The target is a toxin of the RelE/ParE family, from a type II toxin-antitoxin system, and the sequence used may be a single domain of it. The binding site spans a strand and neighboring helices. The binder is a 118-residue nanobody, with both chains numbered sequentially. All structures and effects on binding described here are computed, not measured.

Target sequence: MKVDKHYNIKWTETALKSLKRIDKESAIRIINSVEDLSIDPFRYVKKLRGYPLYSLRVGDYRVILAIDVGSRSIIVLYVEYRRRAYRKLR

Starting nanobody: EVQLQASGGGLVQPGGSLRLSCAASGIDFIIAVMSWYRQAPGKQREVVATIRANGRTNYQDSVEGRFTISRDMAKNTVYLQMNSLKPEDTAVYFCNAEVLTLSRDSYWGQGTQVTVSS

Here is the predicted structure of the unmutated complex.
């Protein structure tokens, strides 16, 4: 148990639904990478241009996040497949 | 309905071993932080071991090297392997799940008694 300035990670319902559509190995890899953000989120994420949001790359997936420095919270908003597939063509 | 079912307690001699199990249902185990707590008579409940959603573990100093927390993702079960047991390990042991949703709800199992006595 660590007492320090870790960020609290919280998953939205939309993000959880995204994980459930993804193969188990990739979902676990995504969860692991998101958990690693709790110590220093800004080291690993890229700010989305034009939006107050961030992304974390995990293999072929991109995790979209909100980061609130004041409350030290990371809100996982959704997960998308990075490659331009059916999602881009809808 | 969320249910945490702890088992595996018992009476054991000093130096002995026990393995506790906690089967979880009704929660998203993949984003759960699972912990074992214990409460000795007249004492406050204290955390013994934690396994985070990414599999990282943490231990109370008094049990590190003797106790091992682990989990089986396929069975939604968390374990506590307790070796080299001492009389001061005597307590009721509880499993806890904190699910990392927006509310970060916490759930408790019923306790299982561990008694270490010669």
């Amino acid at each position: 148990m660590k007492v320090d300035k870790h960020y609290n990670i919280k998953w939205t319902e939309t993000a959880l639904k995204s994980l459930k559509r993804i193969d188990k190995e990739s979902a676990i890899r995504i969860i692991n990478s998101v958990e690693d953000l709790s110590i220093d989120p800004f080291r690993y994420v890229k700010k989305l241009r034009g939006y107050p949001l961030y992304s974390l790359r995990v293999g072929d997936y991109r995790v979209i996040l909100a980061i609130d420095v004041g409350s030290r919270s990371i809100i996982v908003l959704y997960v998308e497949y990075r490659r331009r597939a059916y999602r881009k063509l809808r | 309905e969320v249910q945490l079912q702890a088992s595996g307690g018992g009476l054991v001699q000093p130096g002995g071993s026990l393995r506790l199990s906690c089967a979880a249902s009704g929660i998203d185990f993949i984003i759960a932080v699972m912990s074992w707590y214990r409460q000795a008579p007249g004492k406050q409940r204290e955390v013994v071991a934690t396994i985070r959603a990414n599999g990282r573990t943490n231990y109370q100093d008094s049990v590190e090297g003797r106790f091992t927390i682990s989990r089986d993702m396929a069975k939604n079960t968390v374990y506590l392997q307790m070796n080299s047991l001492k009389p001061e390990d005597t307590a009721v042991y509880f499993c806890n799940a904190e699910v990392l949703t927006l509310s970060r709800d916490s759930y408790w199992g019923q306790g299982t008694q561990v008694t270490v006595s010669s």

In the starting model, the nanobody's CDR1 rests Ile30 on target Ile31, and its own Ile31 on target Trp11 and Leu16, while Asp28 forms a salt bridge with target Lys20. CDR2 faces the helical stretch carrying target Asn32, Glu35 and Asp36, and CDR3 runs along target Ile9, Lys10 and Trp11. Each mutant is compared with the parent sequence, the best design up to that point. Mutations are always in the nanobody.

In the model, Arg56 to Ser with Asp105 to Glu renders the binder less sticky toward the target. Arg56, in CDR2, forms a salt bridge with target Asp36 that a short, neutral serine cannot make, while Asp105, in CDR3, has no lasting contact. The lost charge pair is a plausible cause, but the mutant cannot be placed reliably on the target.

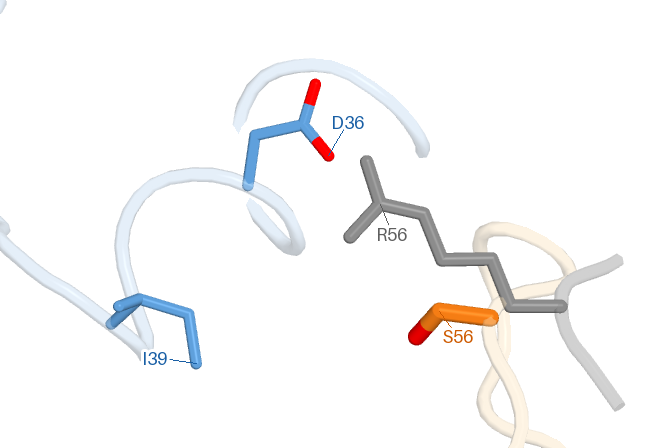
Arg56 to Ser near target Asp36 and Ile39, with the old side chain gray, the new one orange and target residues blue. The close-ups each come from a single predicted structure, whose polar contacts are dashed; some don't hold up in repeat predictions, and the text doesn't count them.

The binder bearing Ala53 to Gly and Asn54 to Arg is predicted to stick worse than the parent sequence. Both original CDR2 residues lie against target Glu35, and Asn54 also touches target Asn32. The mutant's placement is uncertain. Glycine may loosen the loop, and arginine may be too long here despite the acidic neighbors.

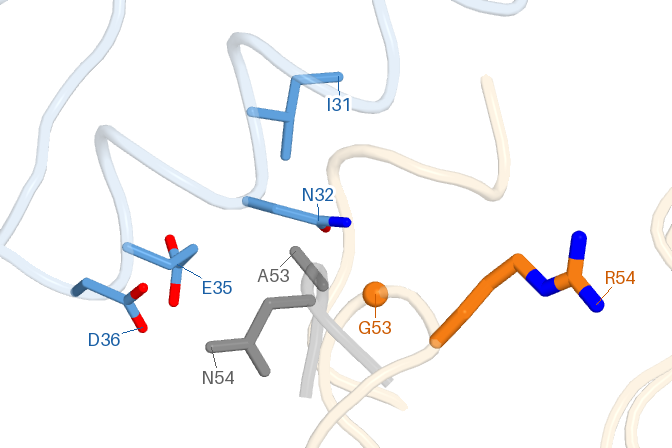
Ala53 to Gly and Asn54 to Arg, overlaid on the parent's pose beside target Asn32, Glu35 and Asp36.

Leu100 to Tyr plus Leu102 to Trp makes this binder stick less tightly, by prediction. In CDR3, Leu100 shares a backbone hydrogen bond with target Trp11, and Leu102 only grazes target Lys10, Trp11, Thr12 and Ile75. No dependable pose emerges, so it is only an inference that the two aromatic rings fit poorly along the strand.

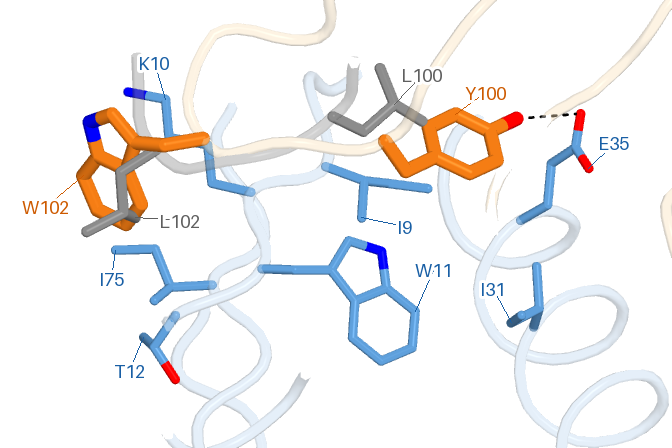
Leu100 to Tyr and Leu102 to Trp near target Lys10, Trp11, Thr12 and Ile75.

The mutant with Asp28 to Tyr and Asn54 to His is computed to be a worse binder than the parent sequence. Tyrosine removes the charge that pairs with target Lys20, and histidine puts a ring where a small amide meets target Asn32 and Glu35. Either could matter, and the new contacts are unresolved.

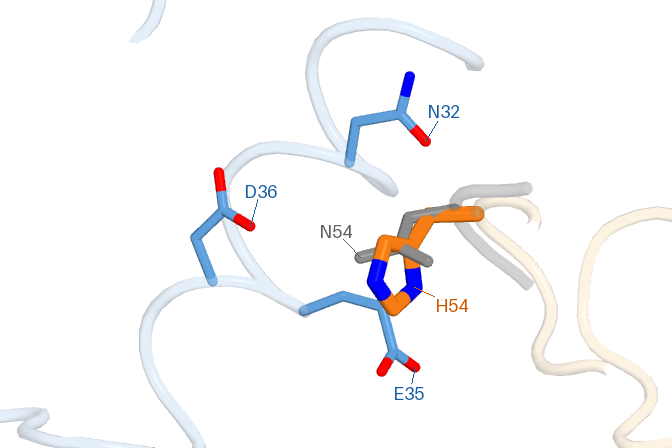
Asn54 to His beside target Asn32, Glu35 and Asp36.

With Leu100 to Thr and Arg104 to Tyr, the binder likely ranks below the parent sequence. Arg104 lies on target Lys10 and hydrogen-bonds to the backbone of target Ile9, an arrangement tyrosine may not reproduce. Threonine could in principle keep the backbone bond to target Trp11, but the model is too uncertain to show whether it does.

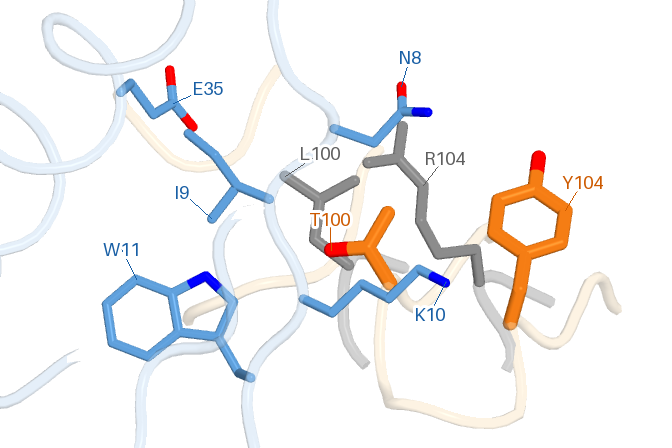
Leu100 to Thr and Arg104 to Tyr near target Ile9, Lys10 and Trp11.

Ala53 to Pro with Asp105 to Glu renders the modelled binder far stickier toward the target. Proline rests on target Glu35 as alanine does, Glu105 has no stable contact either, and Arg104 loses its bond to target Ile9, so the contacts do not explain the gain. Proline may stiffen CDR2 in a suitable shape, though its effect is not isolated. This mutant becomes the parent sequence.

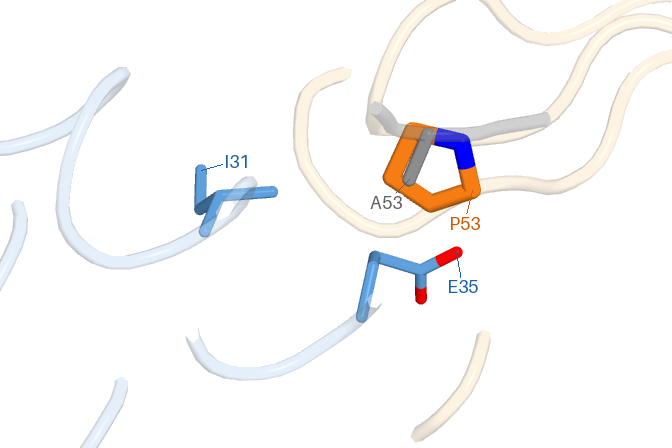
Ala53 to Pro beside target Ile31 and Glu35.

The binder bearing Asn54 to Asp and Leu102 to Phe is expected to stick much worse than the parent sequence. Asp54 keeps target Asn32 but loses Glu35, perhaps through charge repulsion. Phe102 retains leucine's contacts with target Lys10 and Thr12, adds packing on Trp11 and, like Thr101, gains a backbone bond to it.

The pose also shifts. Nanobody Ile30 moves from target Ile31 to Ile28 and nanobody Leu100 reaches target Glu35, while the salt bridge to target Lys20 and the packing of nanobody Ile31 on target Trp11 disappear. The new contacts apparently do not repay these losses.

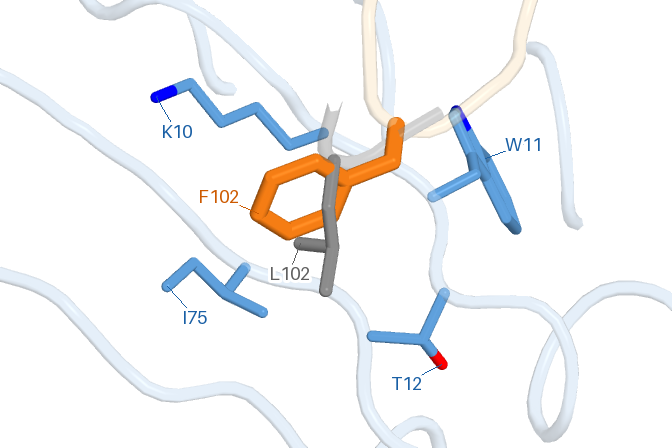
Leu102 to Phe near target Lys10, Trp11, Thr12 and Ile75.

Put simply, Pro53 to Arg with Leu102 to Gln is predicted to make this binder stick far less tightly. Arginine might seem a natural partner for target Glu35, but it gives up proline's compact ring, and glutamine brings a polar group to where leucine lies on target Lys10 and Thr12. Without a trustworthy pose, both explanations are tentative.

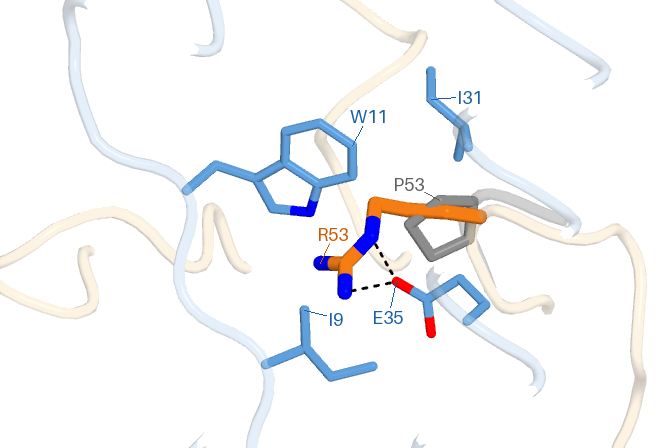
Pro53 to Arg near target Trp11, Ile31 and Glu35.

The mutant with Asp28 to Leu and Thr101 to Tyr is a much worse predicted binder than the parent sequence. Leucine cannot form the salt bridge with target Lys20. Thr101, in CDR3, only brushes target Lys10, Trp11 and Leu16, which need not mean there is room for a ring. Where the new side chains settle is unclear.

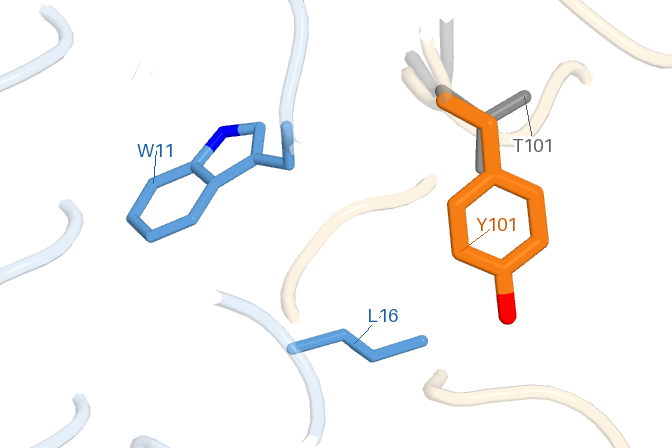
Thr101 to Tyr beside target Trp11 and Leu16.

With Arg52 to Lys and Leu102 to Lys, the binder likely ranks far below the parent sequence. Arg52, in CDR2, forms a salt bridge with target Glu35, and lysine keeps the charge but not arginine's reach or forked tip. Lys102 would bring a like charge close to target Lys10. Both are possible costs, though no pose is firm enough to tell.

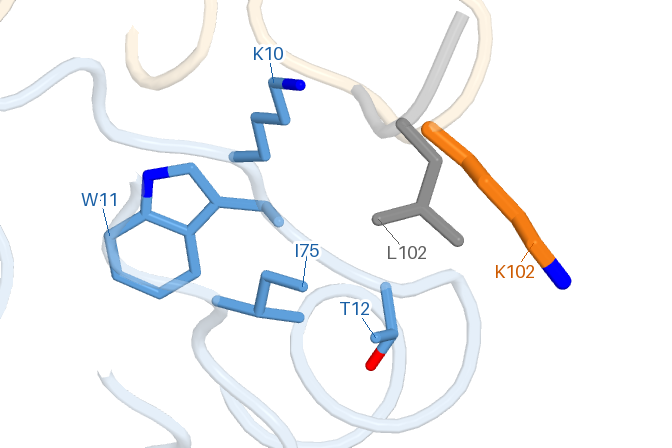
Leu102 to Lys, overlaid on the parent's pose near target Lys10, Thr12 and Ile75.

By computation, Asp28 to Ser with Asn54 to Ser renders the binder much less sticky. Ser28 holds no consistent contact in place of the salt bridge with target Lys20, and Ser54 keeps target Glu35 but no longer packs against Asn32. The smaller side chains seem to weaken the hold of both CDR1 and CDR2.

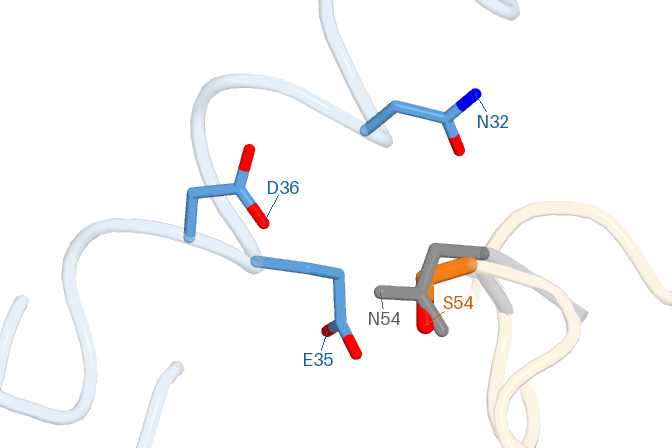
Asn54 to Ser beside target Asn32, Glu35 and Asp36.

The binder bearing Asp28 to Gly and Pro53 to Tyr is modelled as sticking far worse than the parent sequence. Glycine leaves nothing to pair with target Lys20, and tyrosine puts a large, mobile side chain where proline sits against target Glu35. The mutant finds no convincing placement, so crowding remains a guess.

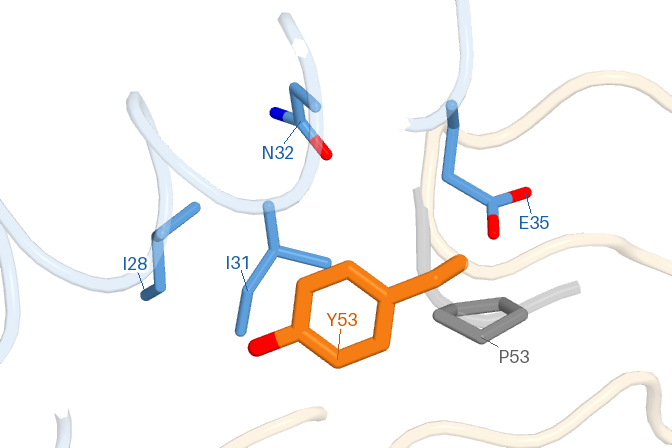
Pro53 to Tyr near target Ile28, Ile31, Asn32 and Glu35.

Asp28 to Ser together with Leu102 to Pro is expected to make this binder stick far less tightly. The charge facing target Lys20 is again removed. Proline replaces the leucine lying on target Lys10 and Thr12 and may bend CDR3 away from the strand, although the model gives no reliable contacts to check.

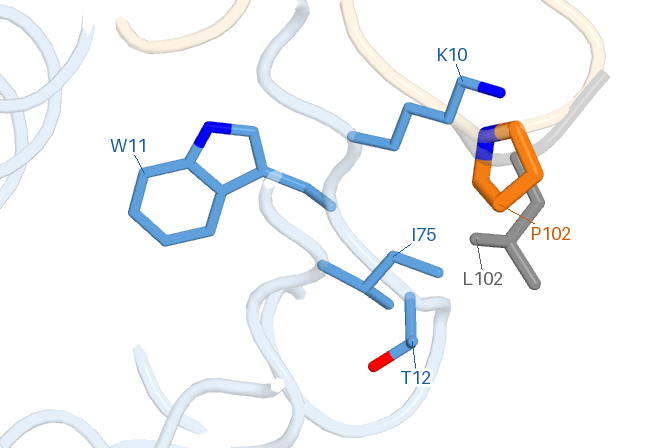
Leu102 to Pro near target Lys10, Trp11 and Thr12.

The mutant with Arg104 to Asn and Ser106 to Asn is predicted to be a better binder than the parent sequence. In the parent, Arg104 hydrogen-bonds to target Asn8 and lies on Lys10, whereas Asn104 just skims that lysine. Position 106, also in CDR3, makes no persistent contact before or after. Contacts thus do not account for the gain, though removing a positive charge beside target Lys10 may help. Both mutations join the parent sequence.

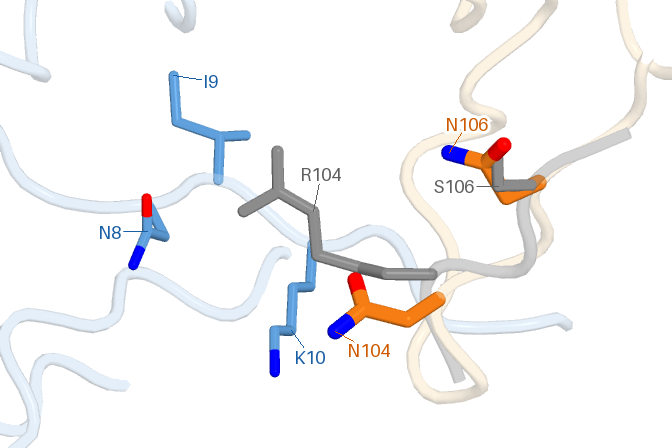
Arg104 to Asn and Ser106 to Asn near target Asn8, Ile9 and Lys10.

With Pro53 to Val and Leu100 to Gly, the binder likely ranks far below the parent sequence. Val53 keeps target Glu35 and adds target Ile31, Gly100 retains the backbone bond to target Trp11, and Asn54 gains a hydrogen bond to target Asp36. However, Asp28 loses its salt bridge with target Lys20. That loss, or greater flexibility in both loops, may outweigh the additions.

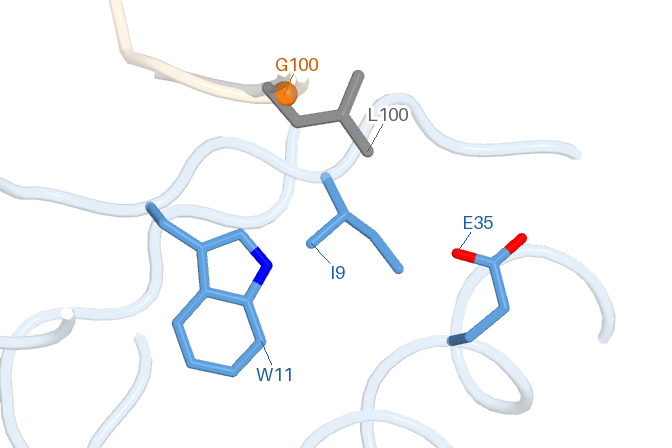
Leu100 to Gly near target Ile9, Trp11 and Glu35.

Asn54 to Leu with Leu102 to Val renders the binder far less sticky in the prediction. Leucine sets a nonpolar group against polar target Asn32 and Glu35, and the shorter valine may not span target Lys10, Thr12 and Ile75 as Leu102 does. The pose is too uncertain to confirm either idea, and the parent sequence stands.

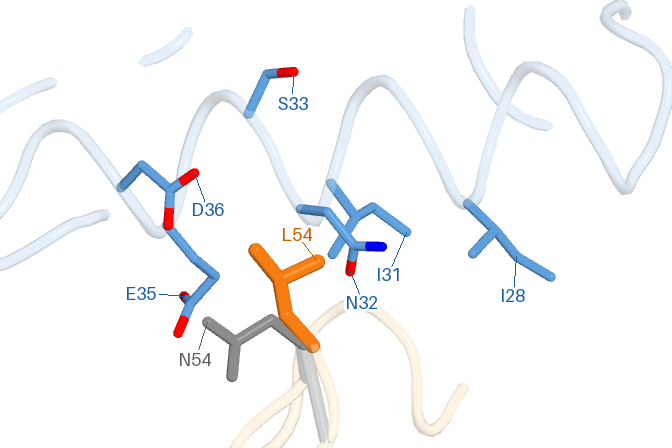
Asn54 to Leu, overlaid on the parent's pose near target Asn32, Glu35 and Asp36.

The best design overall carries Ala53 to Pro, Arg104 to Asn, Asp105 to Glu and Ser106 to Asn. It is predicted to bind far better than the starting nanobody, and its interface is modelled with confidence.

Final nanobody: EVQLQASGGGLVQPGGSLRLSCAASGIDFIIAVMSWYRQAPGKQREVVATIRPNGRTNYQDSVEGRFTISRDMAKNTVYLQMNSLKPEDTAVYFCNAEVLTLSNENYWGQGTQVTVSS

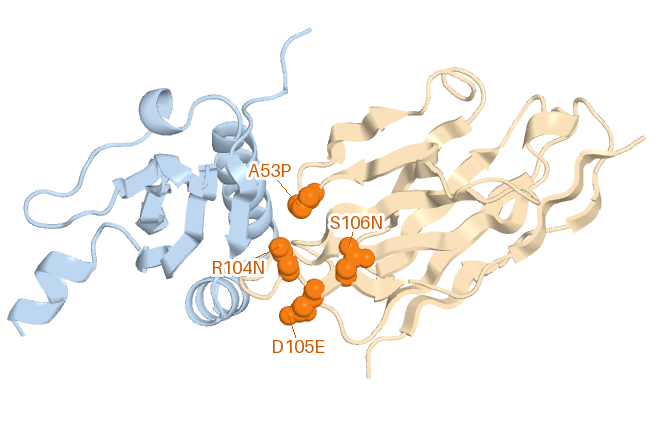
The final complex, with the target pale blue, the binder pale orange and side chains that differ from the start as orange spheres.

Because mutations come in pairs, preferences at single positions are inferences. In CDR1, the predictions favor an acidic side chain at 28 to meet target Lys20: every mutant that replaces Asp28 or loses its salt bridge fares worse. Nanobody Ile30 and Ile31, never mutated, supply hydrophobic packing on target Trp11, Leu16, Leu19 and Ile31. In CDR2, the predictions favor arginines at 52 and 56 for target Glu35 and Asp36, a compact, rigid proline at 53, and asparagine's neutral amide at 54 against target Asn32 and Glu35.

In CDR3, they favor leucine at 100, whose backbone bonds to target Trp11, and leucine at 102, lying on target Lys10, Thr12 and Ile75. Positions 104 to 106 touch little in the final model and accept polar replacements. The changes to avoid appear to be neutralizing the salt bridges, adding bulk at 53 or at 100 to 102, and replacing Asn54 or Leu102. Extra contacts do not by themselves signal better predicted binding, particularly when they cost the link to target Lys20.